# A Minibinder Against a Putative Acyl-CoA Thioester Hydrolase

The target, a putative acyl-CoA thioester hydrolase from Thermaceae: METETRTLELVFPEHANPGGNAFGGFVLGLMDKVGSYAAIRRARKRCVTVRVGEVIFEVPIKVGDLLEVVAKVVRVGRTSITVEVEVYRENLKEAKVLATRGNLTYVAIDAEGRPTPVDPAD

The starting minibinder: SIRVSLAELTDIFERVYRHPEDFEPGITYRFRIGDKEYDITITRSHLKRPEYAKLLADRFRAALEAEEAAQ

Co-folded model of the target and the binder:
Amino acid sequence: METETRTLELVFPEHANPGGNAFGGFVLGLMDKVGSYAAIRRARKRCVTVRVGEVIFEVPIKVGDLLEVVAKVVRVGRTSITVEVEVYRENLKEAKVLATRGNLTYVAIDAEGRPTPVDPAD
Amino acid sequence: SIRVSLAELTDIFERVYRHPEDFEPGITYRFRIGDKEYDITITRSHLKRPEYAKLLADRFRAALEAEEAAQ
């Protein structure tokens, strides 16, 4: 079965400009953090980010917003894992809003930081 | 991560609001709302700005009440 990594994150004032809009870099940082959890769980090894694909910021994110960050592993190479990440503005009701989406690629590494094969799915 | 009910999570964030000094950053709780499981981590920001822990507690309480009303 496909495994999702899902977190809830709150936007604090230090994550936003004076107008209350969250920095894109903060949102990207959340995506990377949660994506890495999904990658590490799949690889069963330390992982490092090697590529950020297209990231689309659909709607603004404001201070005080609650974010649901969902990461899914969508491709596994020999040493690499690609994760799709979606960020929703969550109100803990049925009607959440997709705010940002993108994908990231990670590489599993050994103790010396060298690329190493991910564990088999089985 | 530590598995908790939504009710327990609500109480945890109420306590973060009232007594942030009793918590260390980095503790992750796993909980369920409906059919979805979530992780949430108490961060340094929660402890430095406990009013946001109260905001979270209030939102979790509202979700708990909504689930109870739907039974």
């Amino acid at each position: 079965m496909e495994t999702e990594t899902r977190t809830l994150e709150l936007v604090f004032p230090e994550h936003a400009n004076p107008g209350g809009n969250a920095f894109g870099g903060f949102v990207l940082g959340l995506m990377d953090k949660v994506g890495s959890y999904a990658a590490i769980r799949r690889a069963r090894k330390r992982c490092v980010t090697v590529r950020v694909g297209e990231v689309i910021f659909e709607v603004p994110i404001k201070v005080g917003d609650l974010l649901e960050v969902v990461a899914k592993v969508v491709r596994v190479g020999r040493t690499s894992i690609t994760v799709e990440v979606e960020v929703y503005r969550e109100n803990l009701k049925e009607a959440k809003v997709l705010a940002t989406r993108g994908n990231l690629t990670y590489v599993a590494i050994d103790a010396e930081g060298r690329p190493t094969p991910v564990d088999p799915a089985d | 991560s530590i598995r908790v009910s939504l009710a327990e999570l609500t109480d945890i964030f109420e306590r973060v609001y009232r007594h942030p000094e009793d918590f260390e950053p980095g503790i992750t709780y796993r909980f369920r709302i409906g059919d979805k499981e979530y992780d949430i981590t108490i961060t340094r920001s929660h402890l430095k700005r406990p009013e946001y822990a109260k905001l979270l507690a209030d939102r979790f309480r509202a979700a708990l009440e909504a689930e109870e009303a739907a039974q």

All structures and binding outcomes below were predicted from models of the interface, and none was measured.

The site centred on a target strand bearing Arg6, Leu8 and Leu10, with which the binder's second strand paired through backbone hydrogen bonds. The binder's second helix and the loop after it met target Phe12, Pro13 and Glu14. Its third helix covered a largely nonpolar surface that included target Leu10, Val63, Leu66 and Leu92.

Each design was made from the parent sequence, meaning the best so far, and its edits were carried forward only if predicted binding improved.

## F31L

Phe31, on the binder's first strand, rested against target Leu8. Against the parent sequence, F31L likely lost on predicted binding. No reliable complex emerged, perhaps because the smaller leucine left a gap where the ring had been.

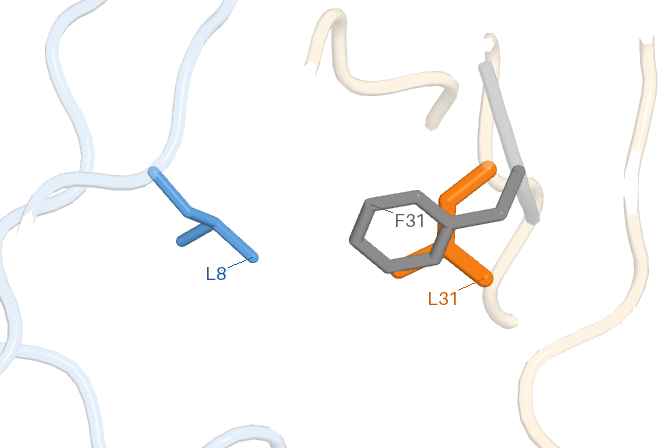
F31L beside target Leu8, with the old side chain gray, the new one orange and the target blue. Here and below, any dashes link polar atoms that lie close in one sampled model; the discussion ignores those that don't recur across predictions.

## Y38T

Tyr38, on the binder's second strand, lay across target Arg6, Leu8 and Glu68. The complex bearing Y38T was predicted to be far looser than that of the parent sequence. The binder could not be placed with confidence. Threonine suits a strand, but was probably too short to span these side chains.

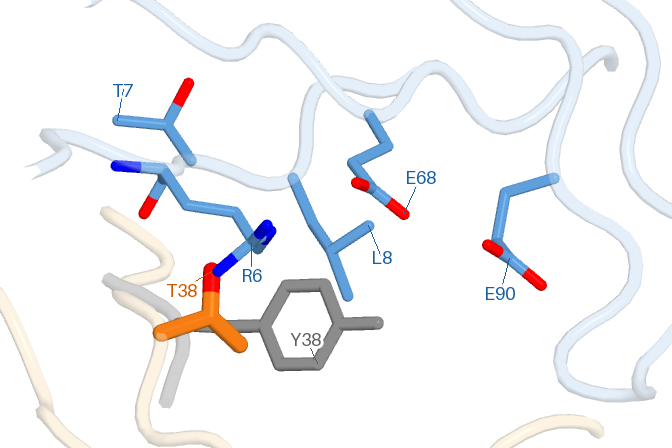
Y38T laid onto the parent's pose, near target Arg6, Leu8 and Glu68.

## E37R and R49K

Binder Glu37, on the second strand, grazed target Arg6, while loop residue Arg49 leaned on target Phe12 and Pro13 and formed a salt bridge with Glu14. Computationally, the binder carrying E37R and R49K bound unfavorably compared with the parent sequence. Arg37 remained peripheral, and Lys49 kept the salt bridge but lost the packing. That loss may have mattered, although neither edit was tested alone.

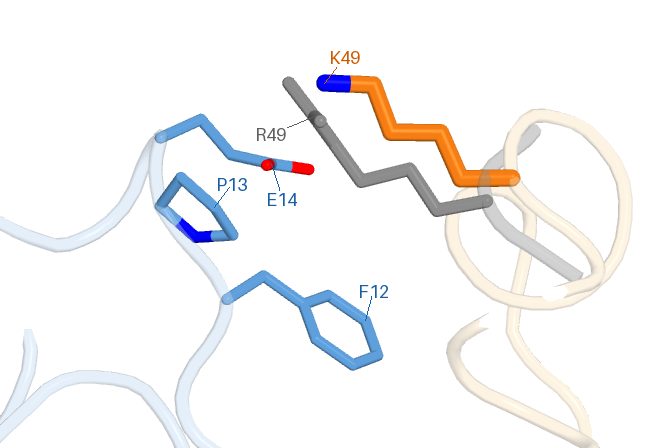
R49K with target Phe12, Pro13 and Glu14.

## I40A

Ile40, on the binder's second strand, made only glancing contact with target Leu8. Predicted affinity for the I40A variant fell sharply, and no dependable pose was found. So light a contact did not explain the drop; isoleucine may instead have braced the binder's own fold.

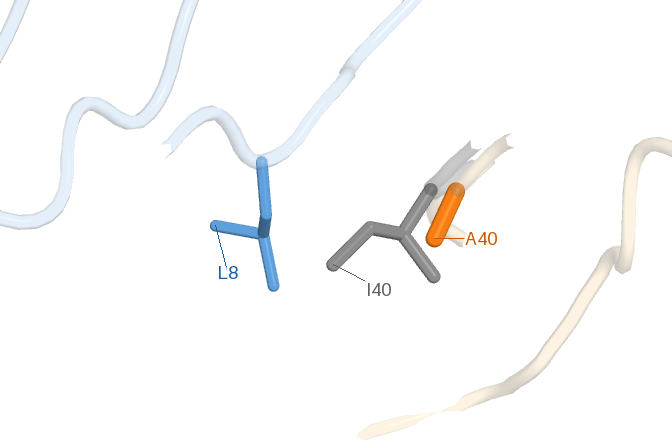
I40A beside target Leu8.

## F31Y and R59K

Binder Phe31 touched target Leu8, and Arg59, on the third helix, lay against target Leu66 and hydrogen-bonded to the Gly64 backbone. Set against the parent sequence, the variant with F31Y and R59K was predicted to bind far more weakly. Its placement was uncertain. A hydroxyl in nonpolar surroundings, lysine's shorter reach, or both could have been responsible.

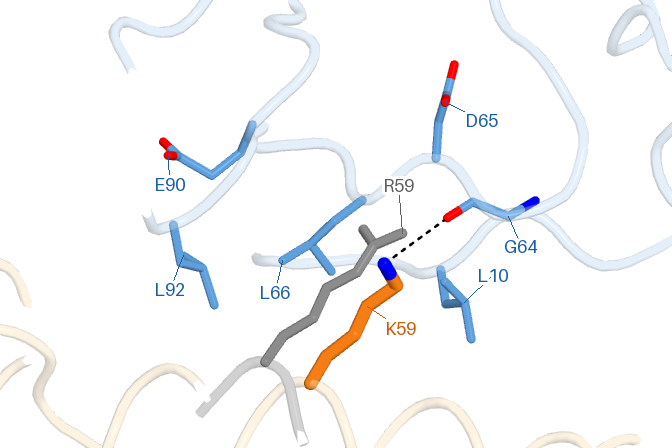
R59K near target Gly64, Leu66 and Leu92.

## I40S and R59Q

Binder Ile40 skimmed target Leu8, and Arg59 reached target Gly64 and Leu66. Together, I40S and R59Q greatly worsened predicted binding and left no trustworthy pose. Serine, like alanine, removed nonpolar bulk from position 40, though the glutamine's share in the loss was unknown.

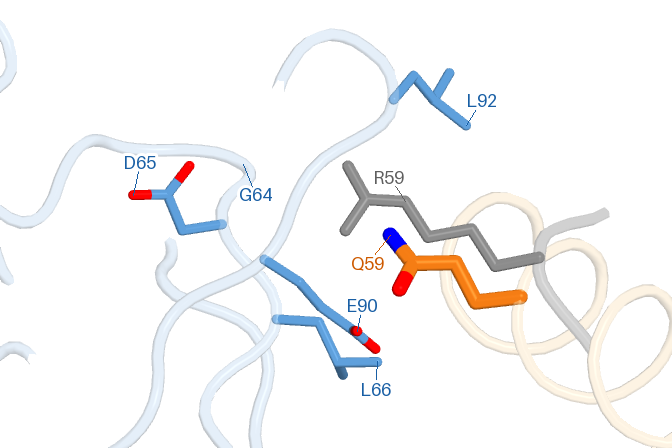
R59Q near target Gly64, Leu66 and Glu90.

## K36D

Lys36, on the binder's second strand, lay against target Arg6 and near Lys96, both positively charged like itself. Against the parent sequence, K36D likely lost on computed binding, and the complex was poorly defined. Charge reversal should have eased repulsion, but aspartate is short and a poor strand former, which may have cost more.

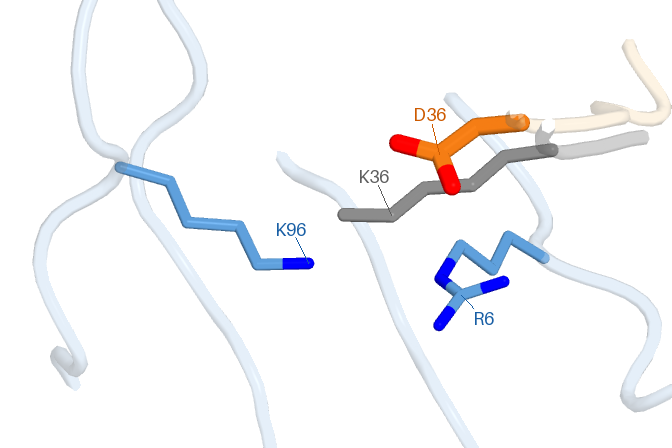
K36D with target Arg6 and Lys96.

## D39T

The backbone of binder Asp39 made the strand-pairing hydrogen bonds to target Arg6 and Leu8. The modelled complex bearing D39T was likely looser than that of the parent sequence. Threonine kept the pairing and even added a hydrogen bond to target Thr7, so the contacts did not explain the result. Losing a negative charge near the target's arginines was one possible cause.

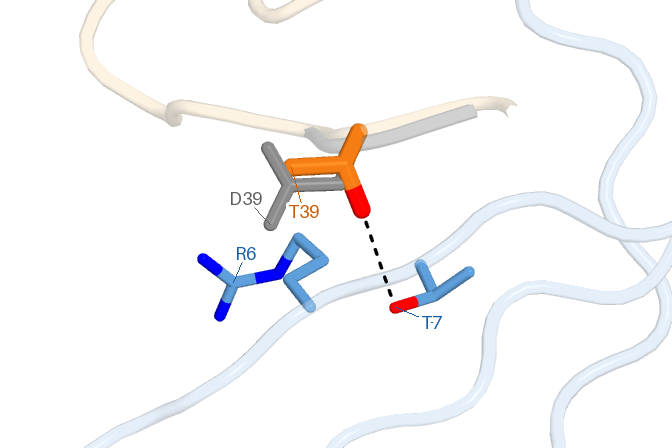
D39T with target Arg6 and Thr7.

## Y38R and F60Y

Binder Tyr38 covered target Arg6, Leu8 and Glu68, while Phe60, on the third helix, met target Leu8 and Leu92. Computationally, the binder carrying Y38R and F60Y bound very unfavorably compared with the parent sequence. No convincing arrangement was found. Both edits brought more polar groups toward Leu8, and either could have disturbed its packing.

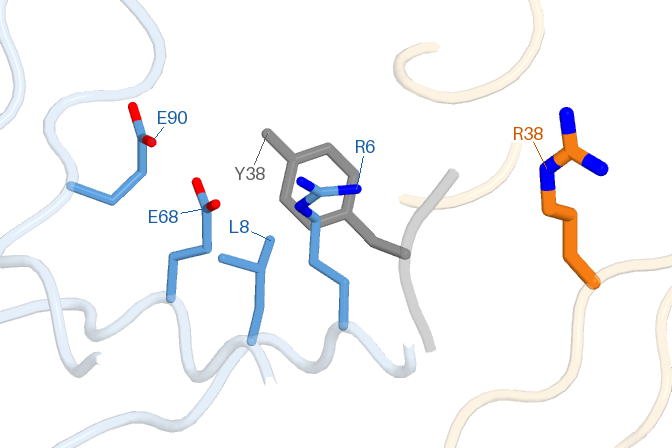
Y38R superimposed on the parent's pose, near target Arg6, Leu8 and Glu68.

## H46M

His46, on the binder's second helix, sat against target Phe12. Predicted affinity for the H46M variant went up, and it became the parent sequence. Methionine kept the contact, and its flexible, nonpolar chain plausibly fitted the ring better. Elsewhere, binder Leu56 gained contact with target Leu66, and binder Arg59 lost its hydrogen bond to target Gly64.

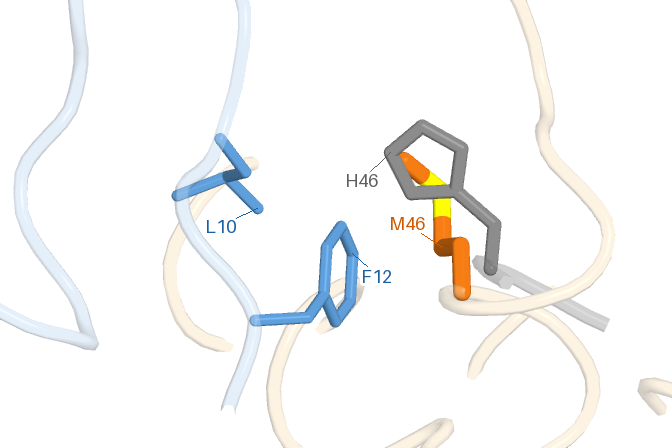
H46M with target Leu10 and Phe12.

## T43S and A62I

Binder Thr43, in a loop, brushed target Phe12, and Ala62, on the third helix, had no lasting target contact. The variant with T43S and A62I was predicted to bind about as well as the parent sequence, and was not kept. Both positions stayed marginal, which probably explained the tolerance, although binder Arg59 no longer packed against target Leu66.

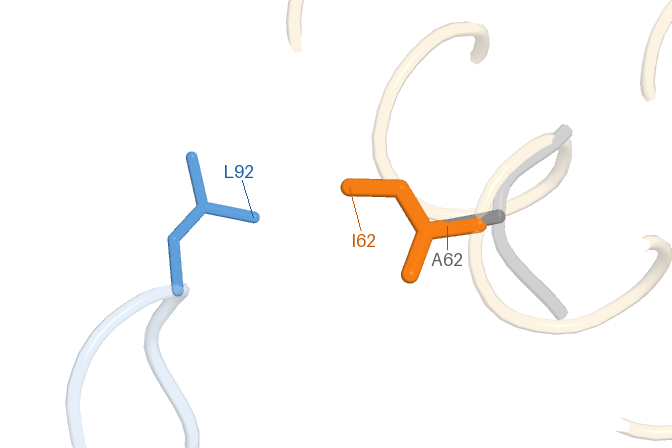
A62I with target Leu92.

## R49H and A62E

Binder Arg49 contacted target Phe12 and Pro13 and paired with the charge of Glu14, while Ala62 had no steady partner. Together, R49H and A62E tended to improve predicted binding, and both were carried forward. His49 kept the packing and replaced the salt bridge with a hydrogen bond, while Glu62 made no consistent contact. Alongside the earlier lysine design, this suggested that packing mattered more than charge at position 49, though neither edit was isolated.

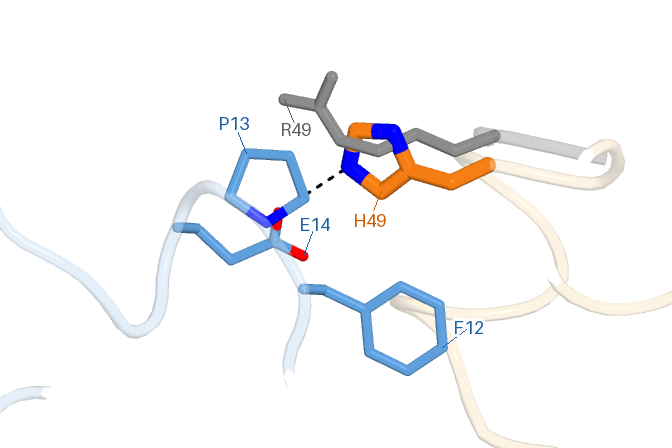
R49H with target Phe12, Pro13 and Glu14.

## E37K and R59P

Binder Glu37 now lay near the like charge of target Glu2, and Arg59 only grazed target Leu66, Glu90 and Leu92. Against the parent sequence, E37K with R59P likely lost on predicted binding. Lys37 lightly touched target Arg6, and Pro59 skimmed target Asn91 and Leu92. Proline may have distorted the third helix, or the added positive charge may have been unwelcome near Arg6.

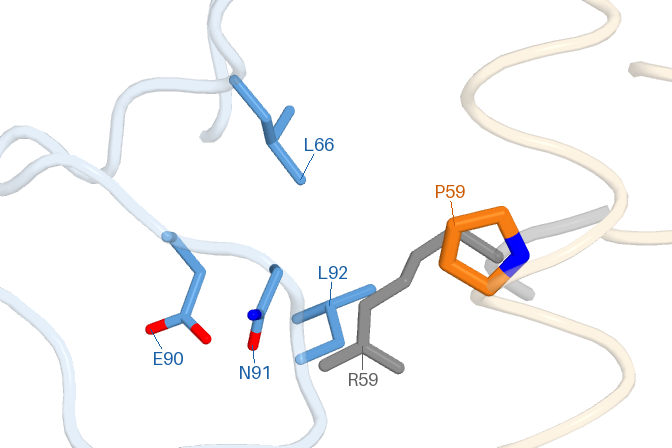
R59P with target Leu66, Glu90, Asn91 and Leu92.

## D39Y and F60Y

Besides pairing the strands, binder Asp39 now formed a salt bridge with target Arg41, and Phe60 rested on target Leu8. The complex bearing D39Y and F60Y was predicted to be far looser than that of the parent sequence. The pairing and the Leu8 contact survived, but the salt bridge vanished. This again suggested a preference for an acid at position 39, although the Tyr60 hydroxyl may also have hurt.

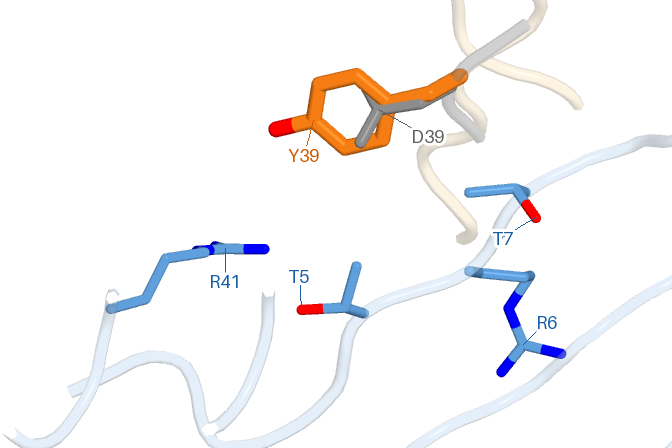
D39Y near target Arg6, Thr7 and Arg41.

## Y38F and L56E

Binder Tyr38 spanned target Arg6, Leu8 and Glu68, and Leu56, on the third helix, nestled against target Leu10 and Leu66. Computationally, the binder carrying Y38F and L56E bound far less favorably than the parent sequence. It had no reliable pose. Burying a charge among leucines was a likely cause, but the missing hydroxyl could not be excluded.

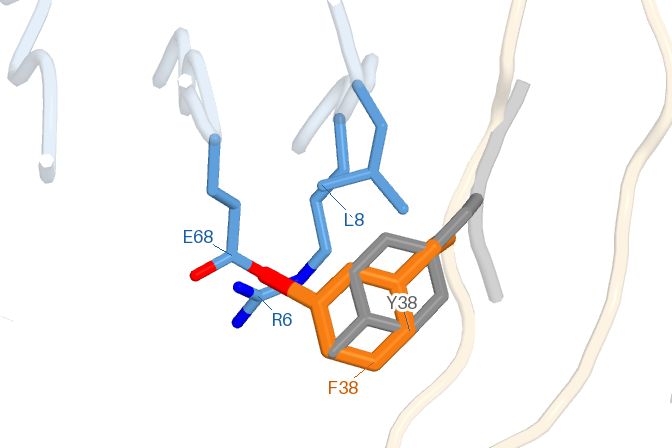
Y38F with target Arg6, Leu8 and Glu68.

## K36Q and I40N

Binder Lys36 leaned on target Arg6, and Ile40 just reached target Leu8. Predicted affinity for the variant with K36Q and I40N dropped steeply. Yet Gln36 kept its packing and hydrogen-bonded to Arg6, while Asn40 bonded to the Leu8 backbone. As with alanine and serine, losing isoleucine's nonpolar bulk may have been the larger effect.

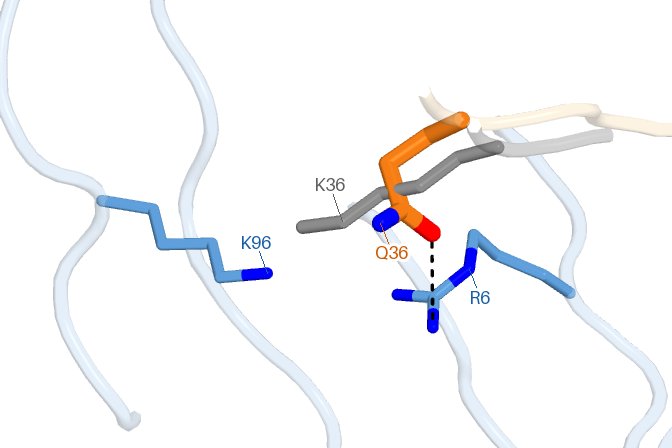
K36Q with target Arg6 and Lys96.

## Y38W and S45P

Binder Tyr38 lay over target Arg6, Leu8 and Glu68, and Ser45, on the second helix, touched target Phe12 and hydrogen-bonded to Glu14. Compared with the parent sequence, the variant with Y38W and S45P was expected to bind much more weakly. Both new residues touched the same partners, but proline lost the hydrogen bond. That loss, helix strain or tryptophan's bulk could each have contributed.

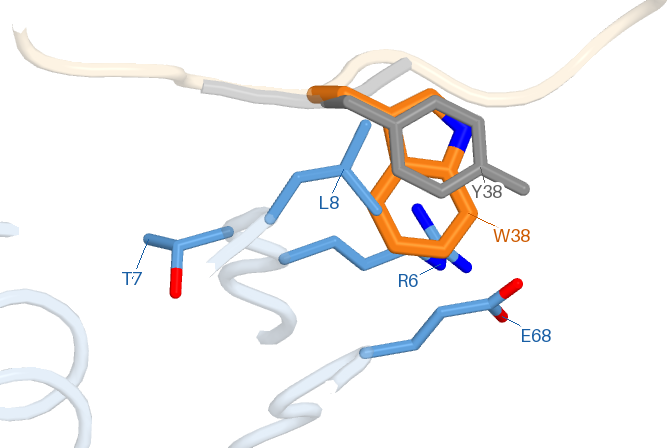
Y38W near target Arg6, Leu8 and Glu68.

## D39E and L55K

Binder Asp39 paired with the target strand and bridged to target Arg41, while Leu55, on the third helix, had no regular target contact. Together, D39E and L55K tended to improve predicted binding, and both were kept. Glu39 preserved the pairing and salt bridge, and Lys55 found no steady partner. The contacts did not explain the gain; a better reach to Arg41 or a more polar helix surface was possible.

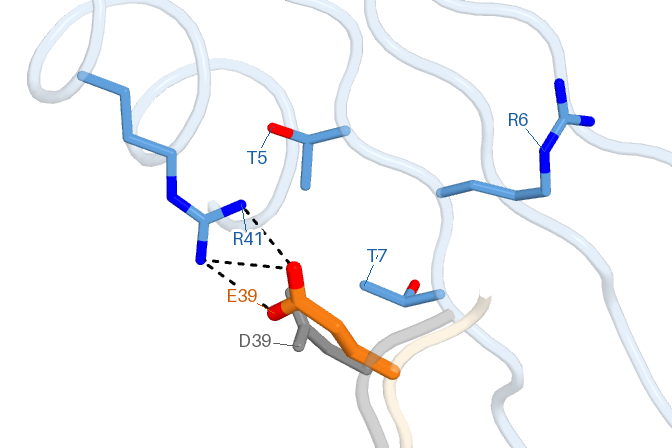
D39E near target Arg6, Thr7 and Arg41.

## The design with D39E, H46M, R49H, L55K and A62E

The best design overall: SIRVSLAELTDIFERVYRHPEDFEPGITYRFRIGDKEYEITITRSMLKHPEYAKKLADRFREALEAEEAAQ

This binder was predicted to bind far better than the starting one, and its interface was modelled with confidence. In this complex, binder Tyr38 also hydrogen-bonded to target Glu68. Binder Glu62 formed a salt bridge with target Lys93 that had not appeared when A62E was introduced.

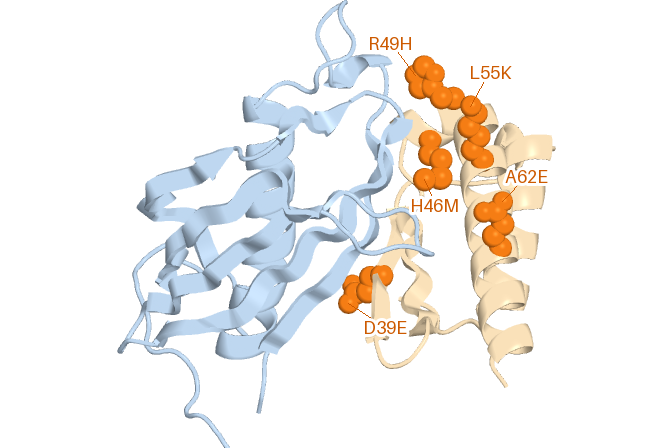
The final complex, with the target pale blue, the binder pale orange and the side chains that differ from the start as orange spheres.

## What the target wanted from a binder

The predictions favored a binder strand paired with target Arg6 and Leu8, carrying tyrosine at position 38 and an acid at 39 within reach of target Arg41. Binder Phe31, Leu56 and Phe60 supplied nonpolar cover for the target's leucines. Around target Phe12 and Pro13, the favored binder residues were nonpolar Met46, aromatic Tyr52, and Ser45 and His49, which combined packing with hydrogen bonds to target Glu14.

The predictions argued against shrinking binder Phe31, Tyr38 or Ile40, removing the acid at 39, or placing aspartate at 36. Less firmly, because the edits came in pairs, they also disfavored a charge at 56, tyrosine at 60, and proline at 45 or 59.